The target is a head-tail adaptor protein, or possibly a single domain of it, and the binder is a helical minibinder of 78 residues.

Target sequence: MNKSSITTMNQLNNPARFNKLVHYEELKEYQNDDGHWIEGWKKSDLGTTYAQIRNIRGNEFIMAGAAQAKISARINTRYRKDVEEKYYELGEKLRLNYKGRIFEIEYLNNLEEKNIEHEFIVNEVR

Starting binder sequence: MNISREEARRRFYELKGEVEALAAQPEITEEMAEEMLLHLIRRNKLPIPLKYPEVREGMKEAQRAYNRALERLRRAQQ

Computed backbone of the complex, before any changes:
Amino acid sequence: MNKSSITTMNQLNNPARFNKLVHYEELKEYQNDDGHWIEGWKKSDLGTTYAQIRNIRGNEFIMAGAAQAKISARINTRYRKDVEEKYYELGEKLRLNYKGRIFEIEYLNNLEEKNIEHEFIVNEVR
Amino acid sequence: MNISREEARRRFYELKGEVEALAAQPEITEEMAEEMLLHLIRRNKLPIPLKYPEVREGMKEAQRAYNRALERLRRAQQ
Repeated sequence: MNKSSITTMNQLNNPARFNKLVHYEELKEYQNDDGHWIEGWKKSDLGTTYAQIRNIRGNEFIMAGAAQAKISARINTRYRKDVEEKYYELGEKLRLNYKGRIFEIEYLNNLEEKNIEHEFIVNEVR
Repeated sequence: MNISREEARRRFYELKGEVEALAAQPEITEEMAEEMLLHLIRRNKLPIPLKYPEVREGMKEAQRAYNRALERLRRAQQ
């Protein structure tokens, strides 16, 4: 019997915890007046979403073998299918921006495959 | 980075296979779950277009395996 899970789920689904407005950006290519293709980060048609930003103490995420990945935060949002599809389309060309803080997406997880909440594993770029 | 497209595809499926192999173990530890996540992160950094249906489906298959493994880990710890 999991009475504590119900309470925990209600706390996690409280809209108040998603209180930081982030926007999506896409790296787009376009031709300049000289005919050269240039790249620039532009606001995405995905717009904005409210998020919970959970900074990870420590700067390293050490795993098996010689391989390591550095992550700096987890950013949680409501599930949005359009965001998920855009991430699969763009990969590294999709990022999050919170008040000028830039987060590269290392991995996007659909929590428990339930289509309720996304968790972005991110690394902040300076 | 500057690996061939064929090399990147081979590494993609190797990392996917490693996630699935760990997820198929009879018991899942926290260390195994962290290893699976590292493989998923490294796979996403390969220079392979994620828009191709085969690559996208492979990503989803590994993600499902990872999430099922996490659920098994949680249940074992309750």

The site on the target includes strand residues E106 to N110, the adjoining loop with E112 and E113, a helical patch with E84, Y87 and Y88, and a small nonpolar patch around A64. The binder addresses it with helix 2, helix 3 and the loop between them. All structures and effects described here are predictions, and none rests on a binding measurement. Each mutant is built from and compared with the template, the best design up to that point.

Mutant 1 carries E20L in binder helix 1, and its predicted affinity is higher than that of the starting design. Neither side chain makes a lasting contact with the target. Elsewhere, binder L37 gains packing on target I62 and binder L38 on target A64, while binder N44 loses its hydrogen bond to the backbone of target E106. The effect is probably indirect, perhaps through helix stability, which leucine generally favors. This mutant becomes the template.

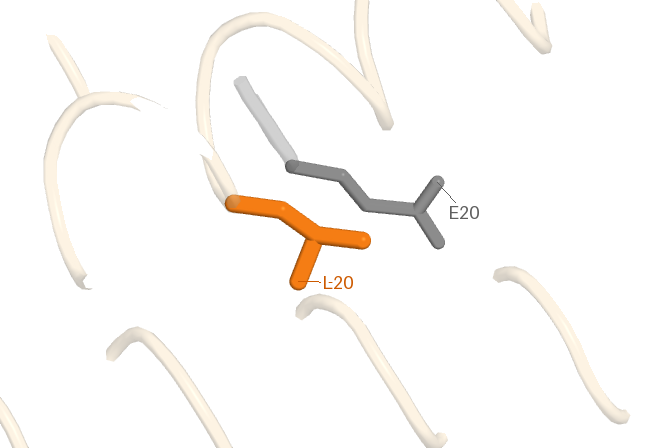
E20L, with no target residue near enough to draw; in the close-ups, old side chains are gray, new ones orange and target residues blue. In every panel, a dashed line is a polar contact in that particular model; some don't hold up in repeat predictions, and the text doesn't count them.

In mutant 2, L37F in helix 2 lowers predicted affinity sharply. The leucine lies against target I62 and Y107, whereas the phenylalanine version cannot be placed reliably on the target. A larger, more rigid ring may not fit the space that leucine fills, so L37 stays.

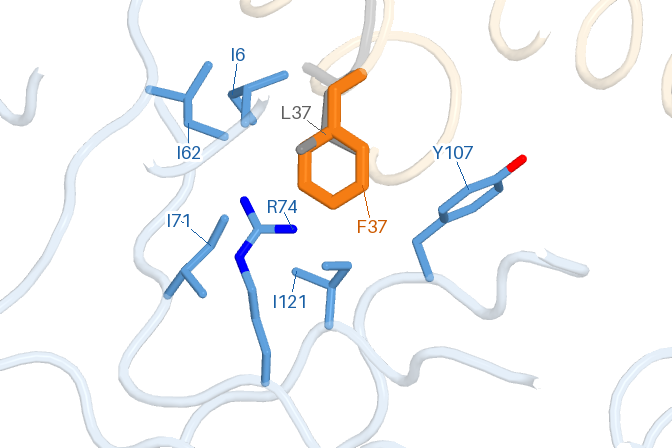
L37F laid onto the template's pose, with target I62, I71, Y107 and I121.

With Q63R in helix 3, mutant 3 shows an increase in predicted affinity. The glutamine hydrogen-bonds to target Y88, Y107 and the backbone of L108. Arginine keeps the bond to Y88, rests against target N109 and N110, and forms salt bridges with target E84 and E113. Its long, positively charged side chain appears well suited to this acidic pocket. Binder K60 also gains contact with target Y88 and binder N44 recovers its bond to the target E106 backbone, although binder R56 loses a salt bridge with target E85. The template now contains E20L and Q63R.

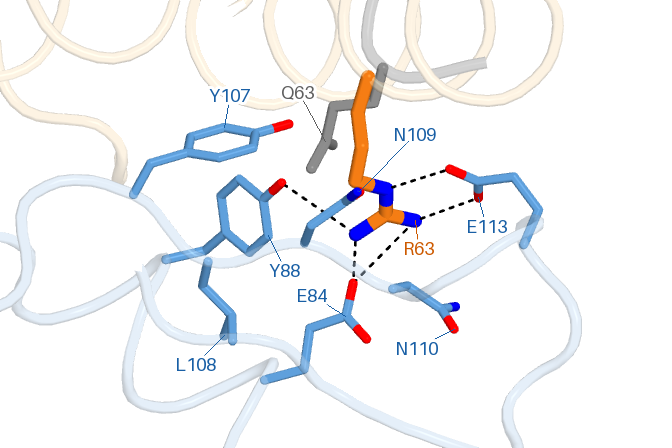
Q63R among target E84, Y88, N109, N110 and E113.

Mutant 4 combines E35W, K60M, R63N and N67R, and predicted affinity falls steeply. No dependable binding mode is found. In the template, binder E35 touches target A64, binder K60 touches target Y88, and binder N67 hydrogen-bonds to target N109, E113 and the backbone of N110. Replacing both R63 and N67 probably dismantles the polar network of helix 3, but the individual effects cannot be separated.

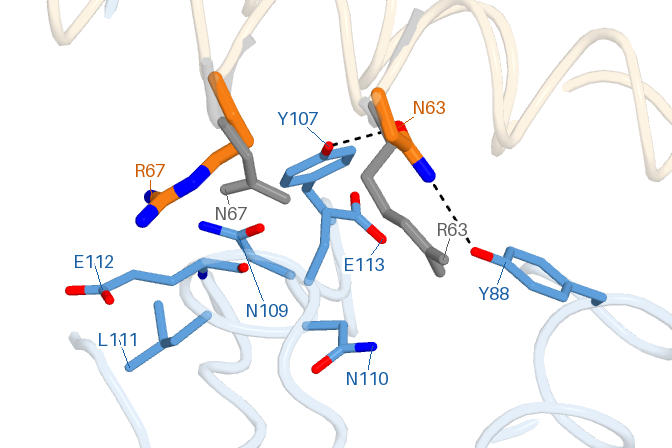
R63N and N67R beside target Y88, N109, N110, E112 and E113.

For mutant 5, with E31R, N44I, L50E and R63E, predicted affinity is much lower. The position of the binder becomes uncertain. Binder E31 has no regular partner, but isoleucine cannot make the side-chain hydrogen bonds of N44, and L50E puts a charge where leucine covers target Y87 and Y88. R63E would also place an acid near target E84 and E113. Any of these could contribute, and none is retained.

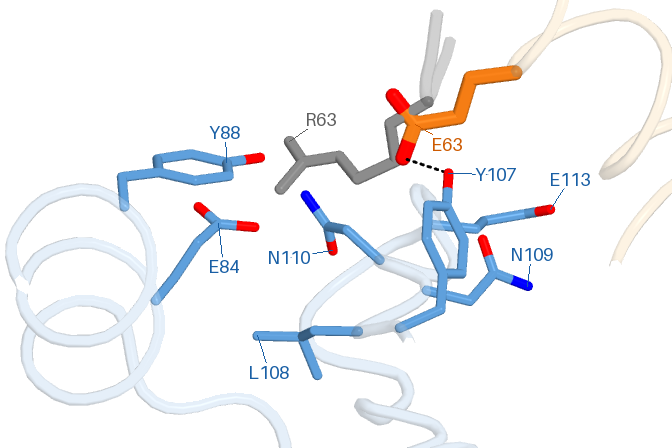
R63E with target E84, Y88 and E113.

G58S in helix 3 gives mutant 6 a large decrease in predicted affinity. The glycine has no persistent target contact, yet the mutant lacks a credible pose. The contacts do not explain this, although even a small side chain might crowd the binder's own core.

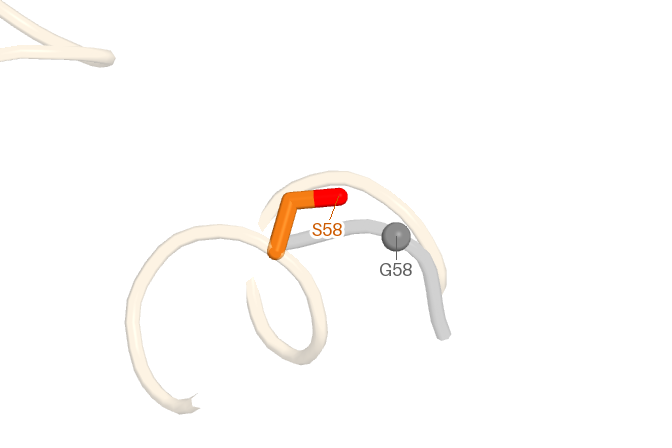
G58S laid onto the template's pose, with no target residue close enough to show.

Mutant 7 introduces E31P, E34R, K60L and R63K, and its predicted affinity is far below the template's. E34R removes a like-charge pairing between binder E34 and target E60, and R63K preserves a positive charge, but the complex is still not modelled with confidence. Lysine is shorter than arginine and offers fewer hydrogen bonds, while proline may disturb the start of helix 2. Either is a possible cause, as is the change at binder K60, which rests on target Y88.

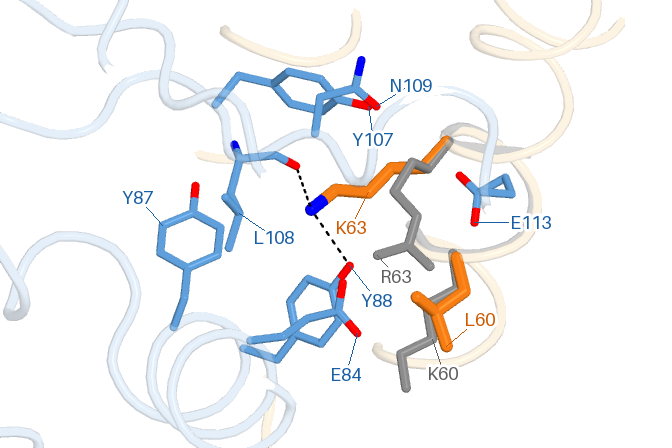
R63K and K60L near target E84, Y87, Y88 and E113.

Mutant 8 has the single mutation N44S in helix 2, and predicted affinity decreases. The asparagine hydrogen-bonds to both target Y87 and the backbone of target E106. Serine keeps only the backbone bond, presumably because it is too short to span the two. The template keeps N44.

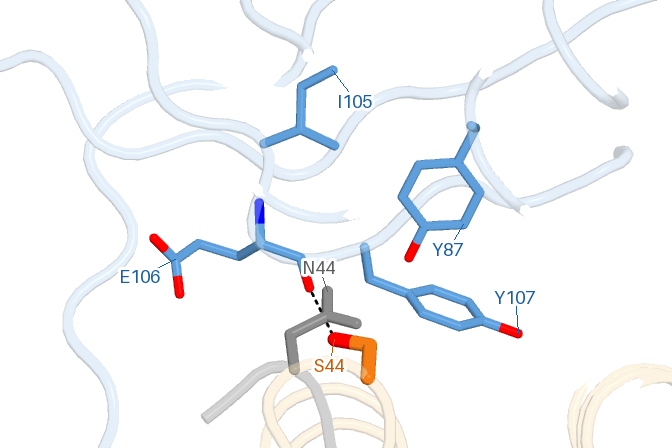
N44S with target Y87, I105, E106 and Y107.

E31D, R64I, N67S and R74K together reduce the predicted affinity of mutant 9 substantially. Its placement on the target is unresolved. The helix 3 mutations all affect contacts with the same acidic loop: binder R64 lies against target E113, binder N67 bonds to it, and binder R74 pairs with target E112. Shorter replacements may fail to reach these partners, though no mutation is tested alone.

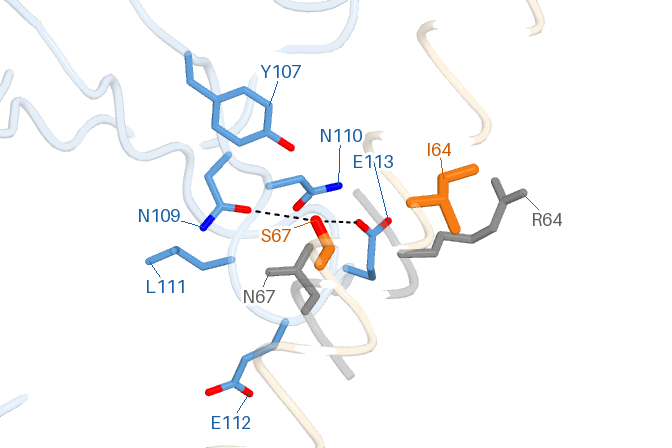
N67S and R64I facing target N109, N110, E112 and E113.

In mutant 10, E30P, L50Y, R56D and L70Q lead to much lower predicted affinity. No trustworthy complex emerges. In the template, binder L50 and R56 both lie on target Y88, binder E30 touches target K3, and binder L70 only grazes target I6 and N109. Aspartate at position 56 would offer less surface to the ring and add negative charge near an acidic helix, which is one possible contribution.

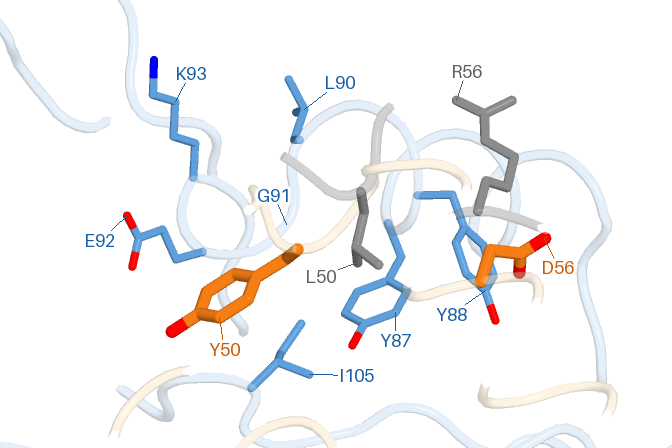
L50Y and R56D laid onto the template's pose, with target Y87, Y88, G91 and E92.

Mutant 11 contains L37F, R42Y, K45E and R74H, and predicted affinity again drops markedly. The binder has no well-defined pose. L37F alone is enough for such a loss, so little can be concluded about the rest. K45E would turn a salt bridge with target E106 into a repulsion, R74H would probably weaken the pairing with target E112, and R42Y alters a contact with target A67.

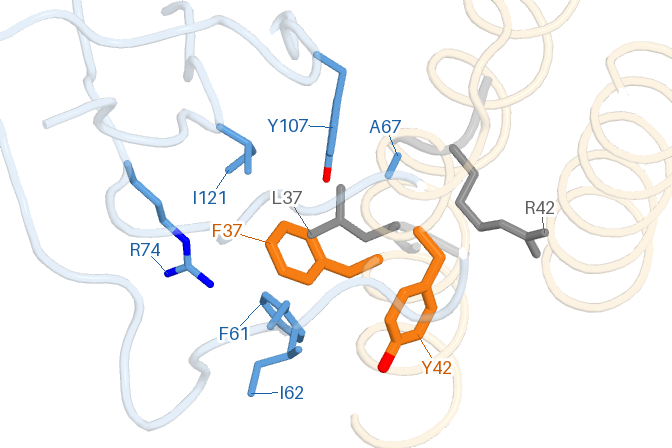
L37F and R42Y with target F61, I62, A67 and Y107.

Mutant 12 carries E30D in helix 2, and its predicted affinity is greatly reduced. The glutamate touches target K3, and with aspartate the binding mode becomes unreliable. The charge is unchanged, and this peripheral contact does not readily account for so large an effect.

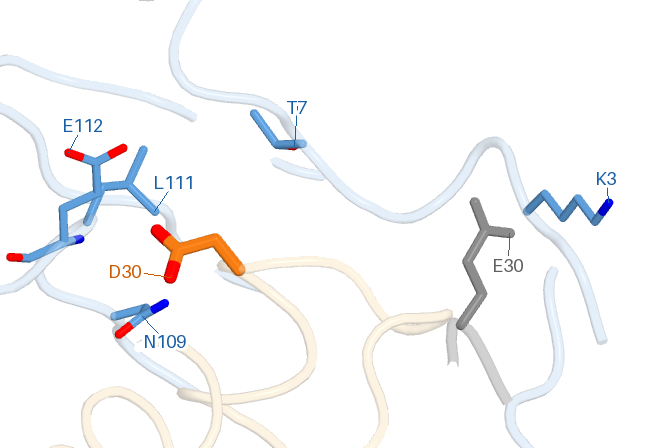
E30D laid onto the template's pose, with target K3, T7 and E112.

With E30P, E31D, R63L and R64I, mutant 13 has far lower predicted affinity. The model does not settle on a convincing interface. Nonpolar residues at binder positions 63 and 64 cannot complement target E84 and E113, which may explain the loss. However, position 30 is sensitive even to a conservative mutation and could also be responsible.

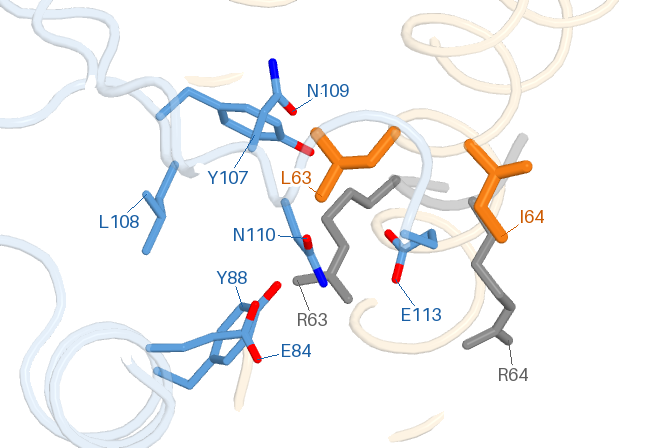
R63L and R64I near target E84, Y88, N110 and E113.

R43M in helix 2 leaves the predicted affinity of mutant 14 essentially unchanged. Neither arginine nor methionine engages the target consistently in this pose, which fits the neutral result. R43 remains in the template.

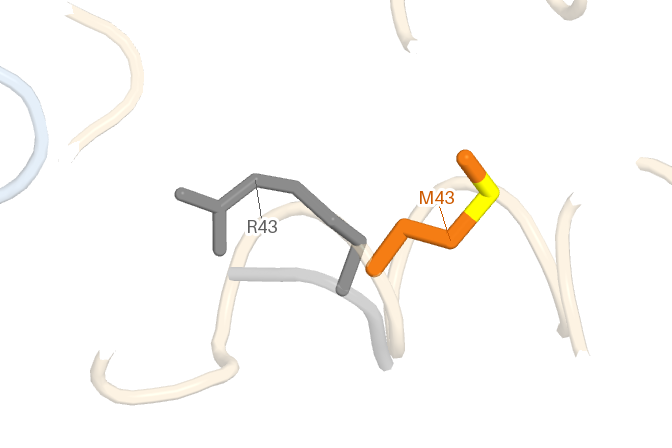
R43M, with no target residue within drawing range.

Mutant 15 brings together E35R, I41Q, R42K and Y66R, and predicted affinity decreases strongly. The binder adopts a different pose in which none of the new side chains holds a target contact. In the template, binder E35 touches target A64, binder I41 touches target A69 and E106, binder R42 touches target A67, and binder Y66 touches target N109. Making position 41 polar may loosen the hydrophobic face of helix 2, but that effect is not isolated.

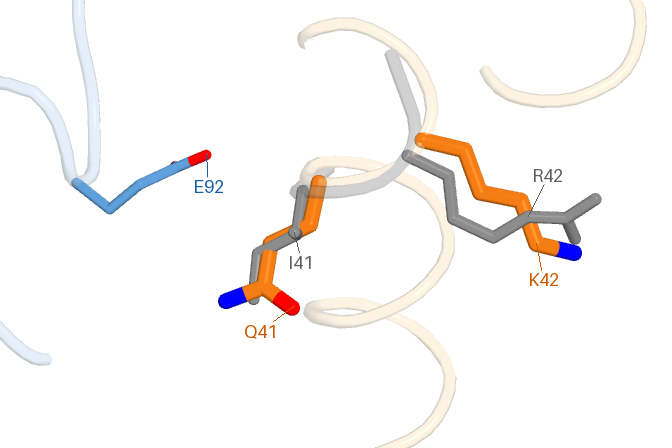
I41Q and R42K, with the template laid onto the mutant's pose and target E92 drawn.

For mutant 16, L50F in the loop between helices 2 and 3, predicted affinity stays about the same. Leucine contacts target Y87 and Y88, while phenylalanine contacts Y88 and G91. The ring seems to exchange one contact for another without net benefit, and L50 is kept.

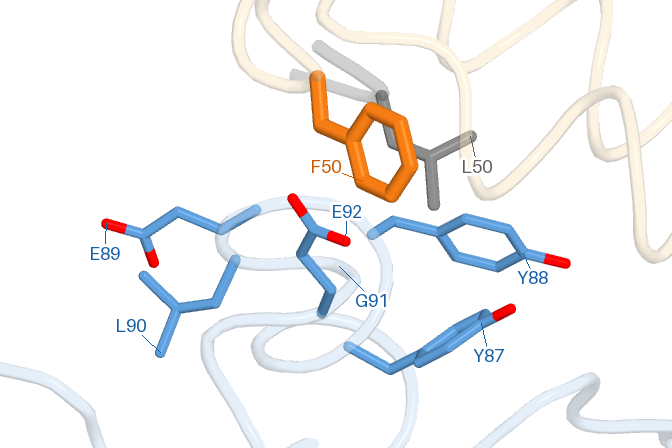
L50F against target Y87, Y88 and G91.

Mutant 17 carries R63Y, and predicted affinity is considerably lower. The mutant cannot be positioned with confidence. Tyrosine can hydrogen-bond, but it is bulky and cannot replace the salt bridges to target E84 and E113. As a single mutation, it supports the inference that arginine's charge and shape matter here.

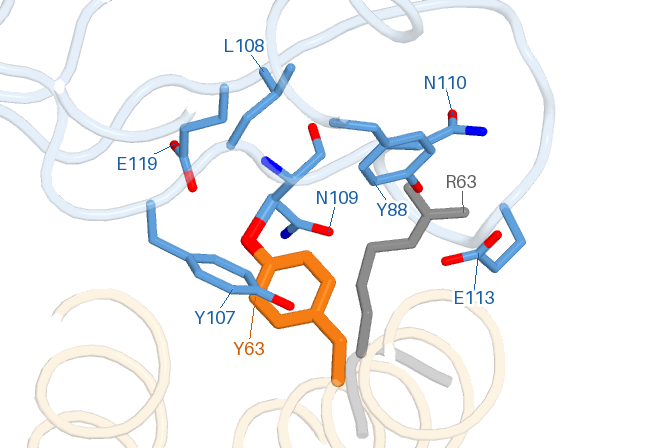
R63Y with target Y88, Y107, N109, N110 and E113.

Mutant 18 combines L38F, R42E, N44S and Y66H, and predicted affinity increases. The pose shifts. Binder L38 contacts target M63, A64 and A67 to A69, whereas F38 contacts only A64. Binder E42 and H66 give up the contacts with target A67 and N109, respectively, and binder I41 leaves target A69. Binder S44 lies against target E106 and hydrogen-bonds to it. Since N44S alone lowers predicted affinity, its effect may depend on the surrounding mutations and the pose. The gain cannot be assigned to any one mutation, and the set is carried forward together.

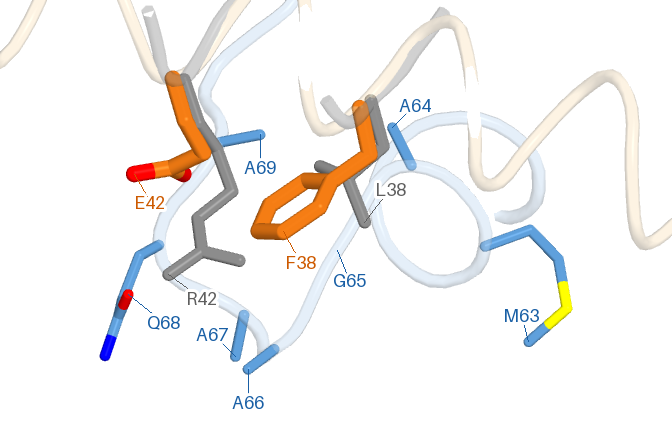
L38F and R42E beside target M63, A64, A67, Q68 and A69.

Mutant 18 is the best design overall. It differs from the start by E20L, L38F, R42E, N44S, Q63R and Y66H, has much higher predicted affinity, and is modelled with a confident interface. In its shifted pose, binder I41 rests on target I71 and I121, and binder R43 now hydrogen-bonds to target Y87 and forms a salt bridge with target E92.

Final binder sequence: MNISREEARRRFYELKGEVLALAAQPEITEEMAEEMLFHLIERSKLPIPLKYPEVREGMKEARRAHNRALERLRRAQQ

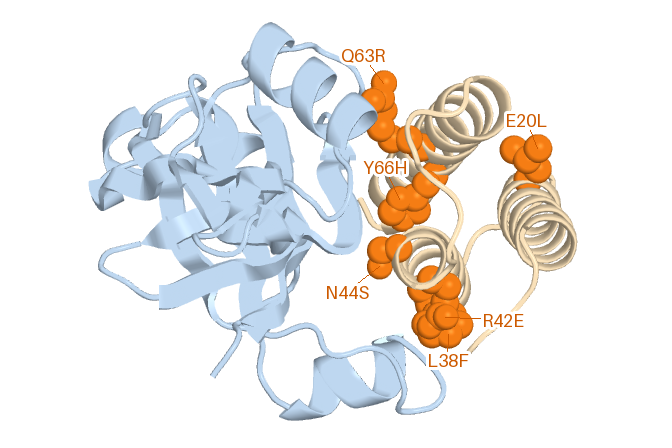
The final complex, with the target in pale blue, the binder in pale orange and side chains that differ from the start as orange spheres.

The predictions favor a binder that combines positive charge facing the target's glutamates with close packing on its tyrosines. The clearest preference is arginine at binder position 63, bridging target E84 and E113 and bonding to Y88. Beside it, binder N67 supplies hydrogen bonds to target N109, N110 and E113, and binder K45 pairs with target E106. Target Y107 is covered by the nonpolar binder residues L37, L40 and M59, with I41 on nearby isoleucines. Target Y88 is covered by binder L50, R56 and K60 and makes a backbone hydrogen bond with binder K51. Position 50 accepts leucine or phenylalanine, while position 44 suits a small hydrogen-bonding residue whose best length appears to depend on the pose.

The predictions disfavor aromatic replacements for binder L37 and R63, as well as the seemingly mild E30D and G58S. Acidic residues opposite the target's glutamates and prolines at the start of helix 2 also appear best avoided, although that evidence comes only from combined mutations.